Our target was the Ricin B lectin domain-containing protein from Phlebopus sp. FC_14.

Its sequence: MSSPLPDGNYRIINVAYGNLDADLIDGYVIGGPTDSPSTTNVWTLKNVGANQVTLLNAYANNFASLFIKDESVAGSQTATTWALVSSKANEYLITVGDAQELAWKLLGPWVGAPVQLEASVKSDTTENWTFEPV

The starting minibinder: DEKRELKESIKKIIDKVNRPFFRLAYELHELEIEAKKSNSPQGKEIIKIIDEIREIANEIYYAIMDPLKKLLEVVDN

Structure prediction before any mutation:
Amino acid sequence: MSSPLPDGNYRIINVAYGNLDADLIDGYVIGGPTDSPSTTNVWTLKNVGANQVTLLNAYANNFASLFIKDESVAGSQTATTWALVSSKANEYLITVGDAQELAWKLLGPWVGAPVQLEASVKSDTTENWTFEPV
Amino acid sequence: DEKRELKESIKKIIDKVNRPFFRLAYELHELEIEAKKSNSPQGKEIIKIIDEIREIANEIYYAIMDPLKKLLEVVDN
């Protein structure tokens, strides 16, 4: 059972805003500085099905999960299984839904910008992420 | 051990500085959502000002954080 990436620990760096990565702060995934000394931006990726992964935050010890109320990605003990969709070599959308219709999008280039689920657009670099092993 | 204690103190300062900037980013996002609902010239002007604040806040953030990270590098030497 596999996704494009092996199990391991990663920083999840935004392609459009490459100084920012996915960071779990105060229960929500936001864009944080990639050179943070904290482990709030370190994610344990585990393959749990055919292109189905969970992402466990190393600091909070809970999962990146869909929060339907405001389309955010939040920390929860109940995992969402994400599908990684390749757009270019080493660049992925982090998607949900059987048709992979929603993807993580970093909403801006500023520290603390939210990550929200938006319609999947492979060409949108703000919806594209690189996984840097740690 | 003294090295470890200094490192932890600097990390605590970094955490304390991070919090208000992340809070500001959150509050500006909430305000932007509200301004977009009106779809009015006033709402569009508010969004422009929000973007100006974001640019300034981001510049200030790195102006403070870059030296704080240098403090951490000094301790790690």
């Amino acid at each position: 059972m596999s996704s494009p990436l092996p199990d391991g620990n990663y920083r999840i760096i935004n392609v459009a805003y490459g100084n920012l990565d996915a960071d779990l702060i105060d229960g929500y995934v936001i864009g944080g500085p990639t050179d943070s000394p904290s482990t709030t931006n370190v994610w344990t990726l585990k393959n749990v099905g055919a292109n189905q992964v969970t992402l466990l935050n190393a600091y909070a010890n809970n999962f990146a999960s869909l929060f339907i109320k405001d389309e955010s990605v939040a920390g929860s003990q109940t995992a969402t299984t994400w599908a990684l969709v390749s757009s270019k070599a080493n660049e992925y959308l982090i998607t949900v839904g059987d048709a992979q219709e929603l993807a993580w999008k970093l909403l801006g280039p500023w520290v603390g910008a939210p990550v929200q689920l938006e319609a999947s657009v492979k060409s949108d670099t703000t919806e594209n992420w690189t996984f840097e092993p740690v | 051990d003294e090295k470890r204690e200094l490192k932890e103190s600097i990390k605590k300062i970094i955490d304390k500085v991070n919090r208000p900037f992340f809070r500001l980013a959150y509050e500006l996002h909430e305000l932007e959502i509200e301004a977009k609902k009106s779809n009015s010239p006033q709402g569009k002007e508010i969004i422009k000002i929000i973007d100006e604040i974001r640019e300034i806040a981001n510049e200030i953030y790195y102006a403070i954080m870059d030296p704080l990270k240098k403090l951490l590098e000094v301790v790690d030497n």

Every structure and outcome here was a computed prediction about the interface, with no experiment behind it.

The first variant combined three swaps in the binder, A25M, Y62T and K69L, and was predicted to weaken binding. On helix 1, A25 had rested against the target's G112. On helix 2, Y62 had hydrogen-bonded to target N19 and touched V111, while K69 had formed a salt bridge with target D35. The model could not place this variant reliably. Crowding at position 25 or the loss of either polar partner might have been responsible.

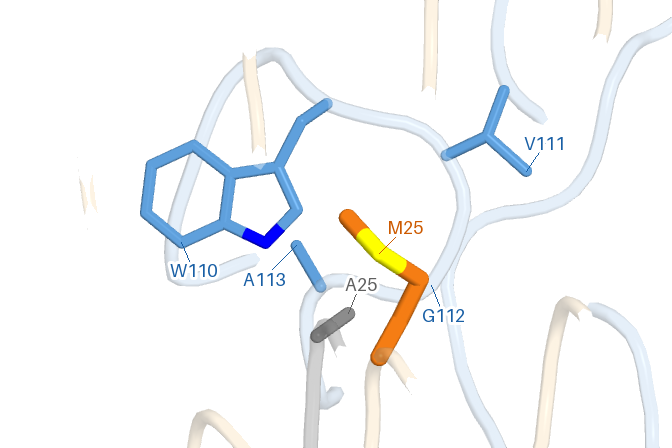
A25M beside target W110, V111, G112 and A113, with the old side chain gray, the new one orange and the target's residues blue. Dashes in these pictures mark polar contacts in a single prediction; the text follows the consensus of the predictions, so the two can differ.

Back on the starting design, F21M in helix 1 made binding less likely, by the model. F21 had no lasting contact with the target, and the variant's position was uncertain, so the contacts offered no explanation.

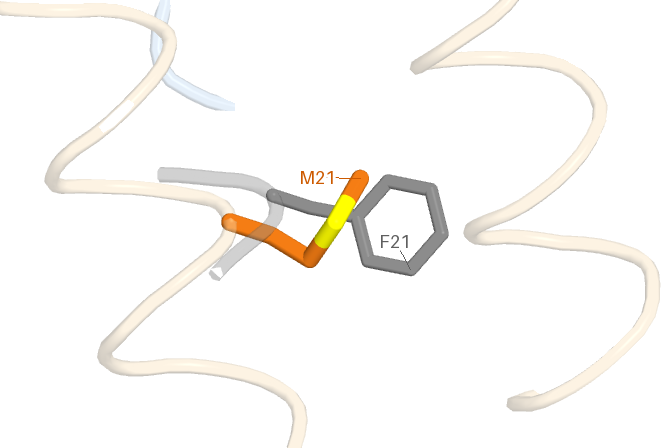
F21M, with no target residue near enough to draw.

Y61L, on helix 2, was predicted to be damaging. The tyrosine had lain against the target's P33 and V111, and with leucine no convincing complex emerged. Aromatic rings stack well on proline, and a shorter, branched side chain probably could not cover the same surface.

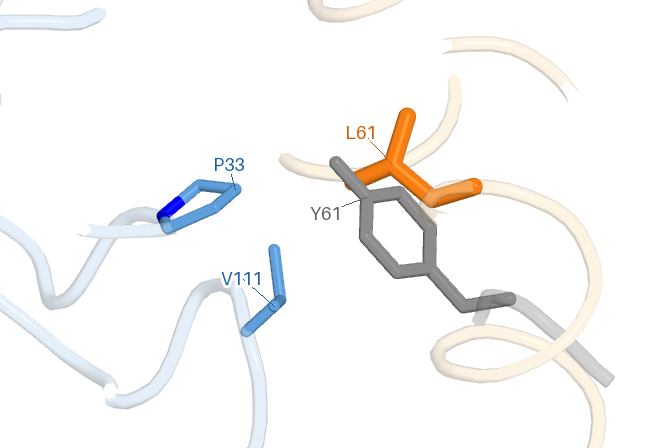
Y61L beside target P33 and V111.

With H29A in helix 1, predicted binding weakened. The histidine ring had leaned on the target's P114, and the alanine variant could not be positioned with confidence. A lone methyl group may have been too short to reach that proline.

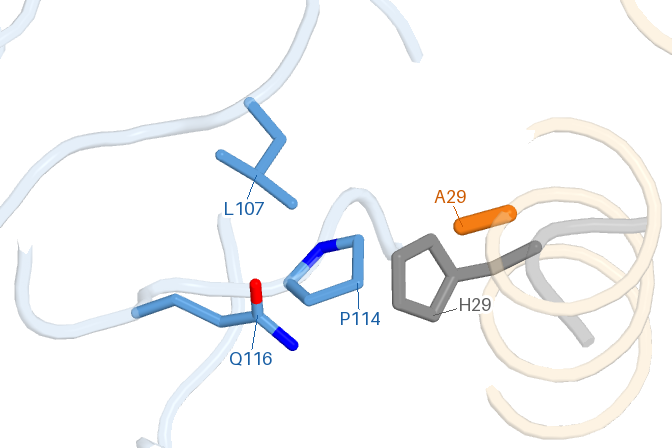
H29A near target L107, P114 and Q116.

M65R, on helix 2, was predicted to strengthen binding. Methionine had found no consistent partner, whereas arginine formed a salt bridge with the target's D35. The binder's K69 also traded its packing against D35 for a hydrogen bond to that residue's backbone. A second positive charge apparently suited this acidic loop residue, and the variant became the current lead.

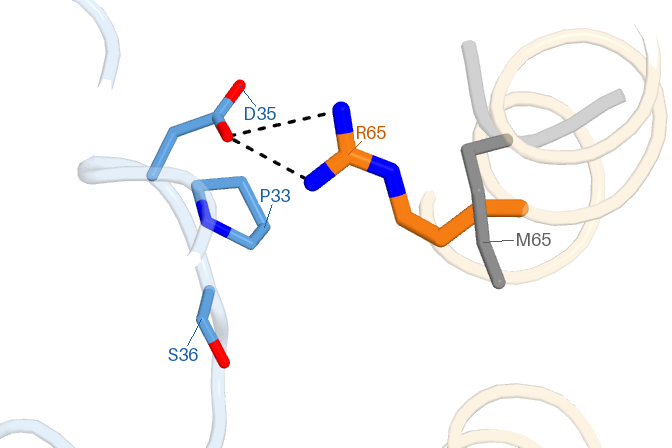
M65R with target P33, D35 and S36.

Next came N18E, H29N and R54H together, a combination predicted to be damaging. On helix 1, position 18 still had no regular partner, N29 kept histidine's contact with target P114, and Y26 began touching that proline too. On helix 2, H54 lay against target W110, as arginine had, and added a hydrogen bond to it. These gains did not account for the setback.

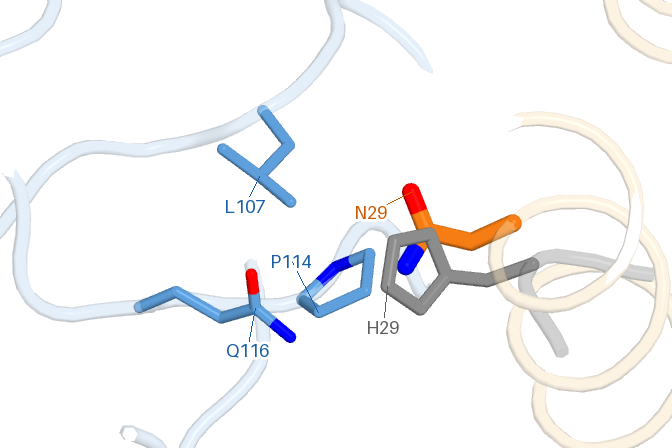
H29N near target L107, P114 and Q116.

R54H alone was also less likely to bind than the current lead, by the model. Histidine again touched and hydrogen-bonded to target W110, while the binder's K69 reverted from its backbone hydrogen bond to packing against target D35. Arginine can lay its positive charge over a tryptophan ring, and that may have been worth more than the new bond.

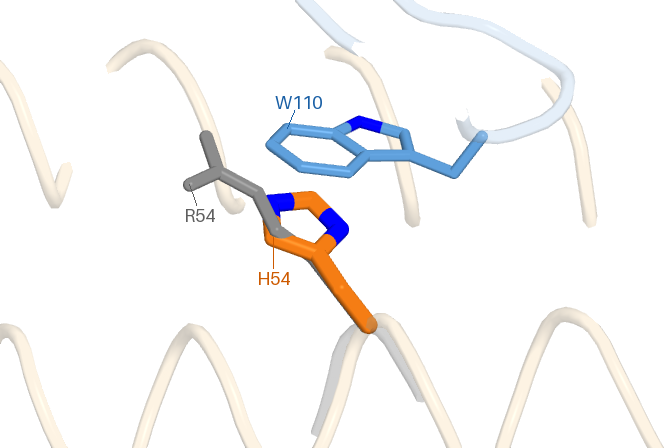
R54H beside target W110.

The helix 1 swap Y26M was predicted to be advantageous. Tyrosine had made no persistent contact, and methionine only grazed Y28 on a target strand. A flexible, nonpolar chain may have fitted better beside that ring, though so light a touch was thin evidence. M26 joined R65 in the current lead.

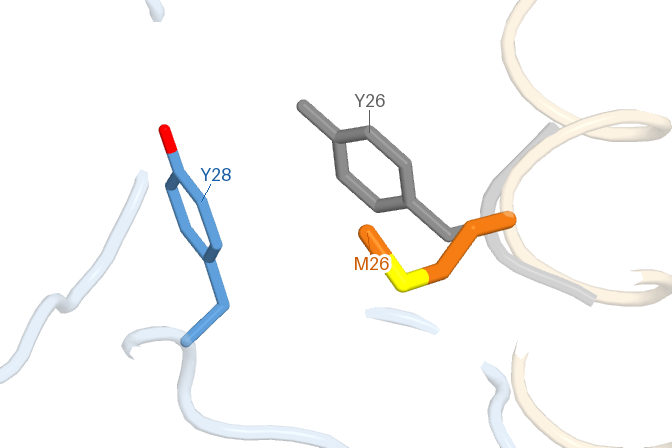
Y26M beside target Y28.

Combining F21K, Y61F and K69R was predicted to weaken binding sharply. In the current lead, F21 had brushed target V111, Y61 had pressed against it, and K69 had held target D35 through packing, a salt bridge and a backbone hydrogen bond. No dependable arrangement was found for the variant. A charge near nonpolar V111, a missing hydroxyl or a bulkier partner for D35 could each have contributed.

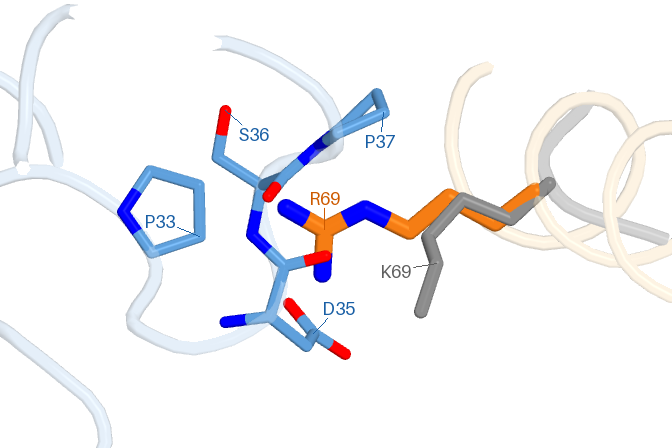
K69R laid onto the earlier design's pose, with target P33, D35, S36 and P37.

R54H was then tried with M26 present, and again the prediction was weaker binding. Histidine kept the contact with target W110, this time without a hydrogen bond. The binder's F22 gained contact with target G112 and its M26 with target I30, but its H29 lost a hydrogen bond to target Q116. Merely touching the tryptophan seemed insufficient.

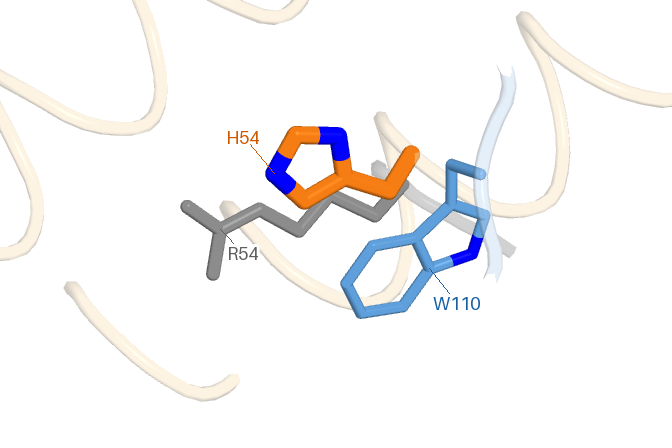
R54H next to target W110.

Another swap at that position, R54V, was predicted to be severely damaging. Arginine had reached target W110, but with valine the model could not settle on a complex. Short and uncharged, valine presumably offered neither the reach nor the attraction to the ring.

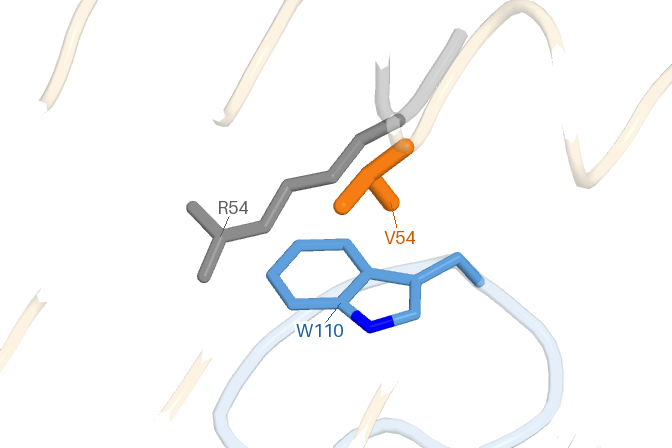
R54V beside target W110.

Three swaps on helix 1, D15M, R19L and F22I, were predicted to strengthen binding greatly. Where aspartate had lacked a stable partner, M15 settled against the target's P37 and S38. Binder position 19 gave up a salt bridge with target D26, and its leucine met target I25 instead. I22 kept phenylalanine's contacts with target I25, I30 and V111 and added G112. Meanwhile, the binder's K69 lost its backbone hydrogen bond to target D35, and its L72 left target P37.

Broader nonpolar contact along helix 1 plausibly outweighed these losses, although no single swap could be credited. All three were carried into the current lead.

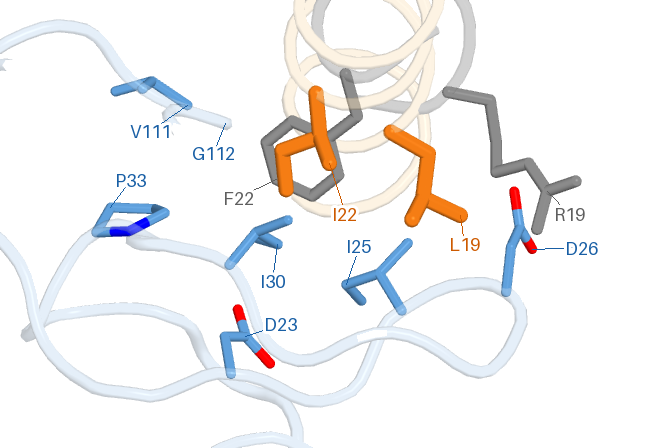
F22I and R19L among target D23, I25, D26, I30, P33, V111 and G112.

E32A was predicted to be tolerated, leaving binding about the same. Neither side chain at this helix 1 position engaged the target consistently, which fitted the neutral result. The swap was not kept.

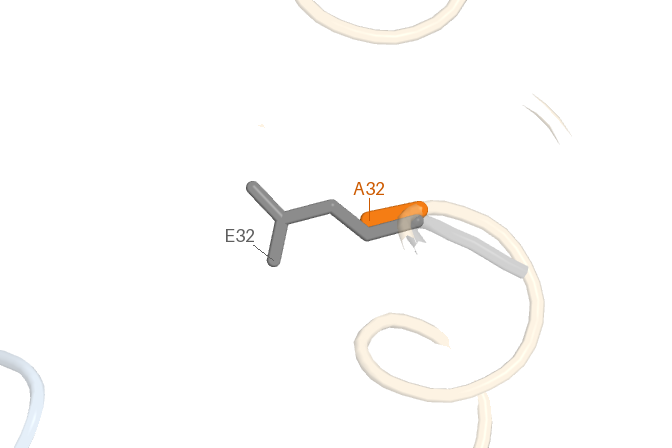
E32A, with no target residue within drawing range.

A variant carrying N18E, R54H and K70E was about as likely to bind as the current lead, by the model. N18 had skimmed target P33, S36 and P37, whereas E18 hydrogen-bonded to S36. H54 kept the contact with target W110 and added a hydrogen bond, and position 70 stayed out of the interface. The bond to S36 might have offset a cost from histidine, but that was not tested separately. None of these swaps went forward.

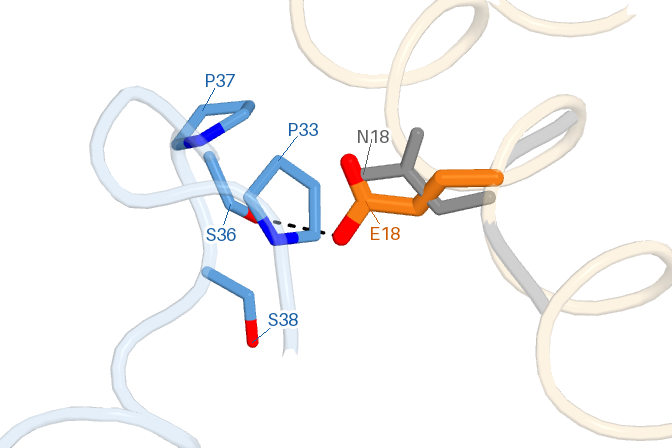
N18E near target P33, S36, P37 and S38.

Together, I14V, N58S and R65Y made binding far less likely in the model. I14 had touched target P37, N58 had sat against target W110 while hydrogen-bonding to the backbone of V111, and R65 had paired with target D35. The variant had no trustworthy placement. Two shortened side chains and a lost charge put all those contacts at risk, so the blame could not be divided.

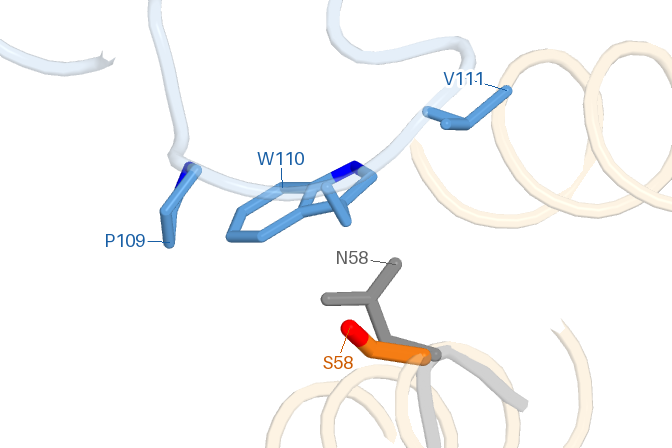
N58S beside target P109, W110 and V111.

For P67K, on helix 2, the prediction was weaker binding. Neither residue stayed in touch with the target, but the binder's nearby K69 lost its packing against target D35. Proline often bends a helix, so replacing it may have shifted how this stretch met the target.

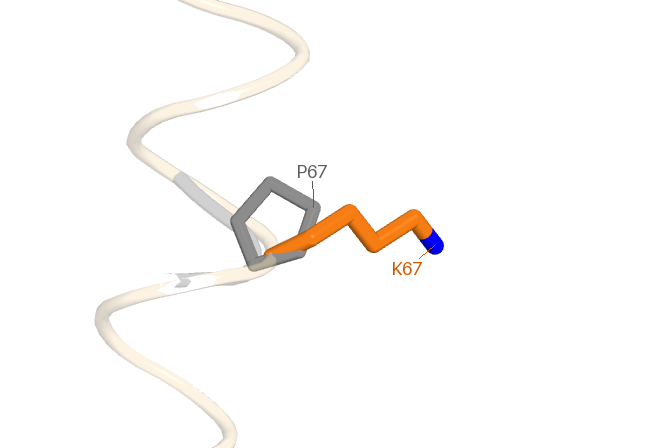
P67K, with no target residue close enough to show.

R54E was predicted to be damaging. Glutamate still touched target W110, while the binder's Y61 lost contact with target P33. A negative charge is a poor partner for an aromatic face, which fitted the idea that arginine supplied a mix of length and positive charge that glutamate, histidine and valine lacked. R54 stayed.

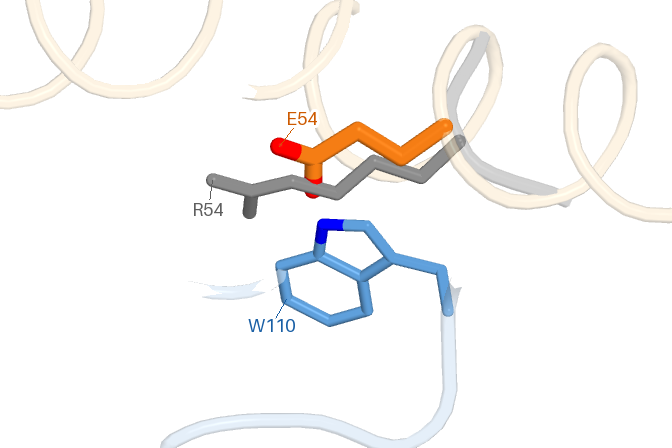
R54E beside target W110.

The best design overall carried D15M, R19L, F22I, Y26M and M65R. Its interface was confidently modelled, and it was predicted to be far more likely to bind than the start.

Its sequence: DEKRELKESIKKIIMKVNLPFIRLAMELHELEIEAKKSNSPQGKEIIKIIDEIREIANEIYYAIRDPLKKLLEVVDN

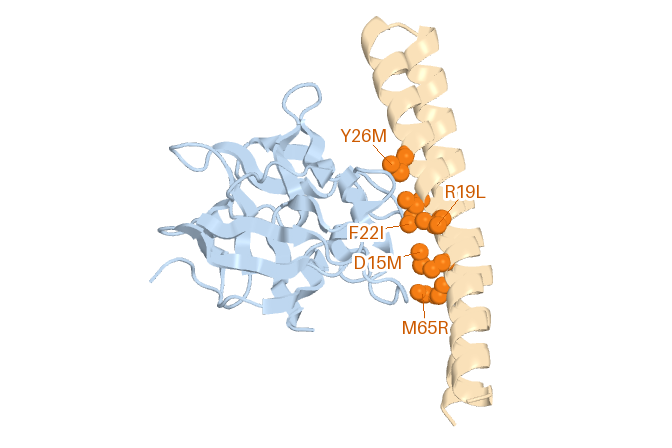
The whole final complex, with the target pale blue, the binder pale orange and the side chains that differ from the start as orange spheres.

So what did this target want from a binder? On helix 1, the predictions favored a largely nonpolar face: M15 against target P37 and S38, L19 and I22 over the patch around target I25, and M26 by target Y28, with the first three supported only as a group. Small A25 fitted against target G112, H29 covered target P114, and R23 supplied a salt bridge to target D26.

On helix 2, they favored arginine at 54 against target W110, asparagine at 58 bonded to the backbone of target V111, tyrosines at 61 and 62 around that valine, and positive charges at 65 and 69 for target D35. Positions 25, 58, 62 and 69 were changed only in combinations, so their preferences were less certain. The predictions argued against trimming the binder's H29 or Y61, replacing its R54, or assuming that residues with little target contact, such as F21 and P67, were free to change.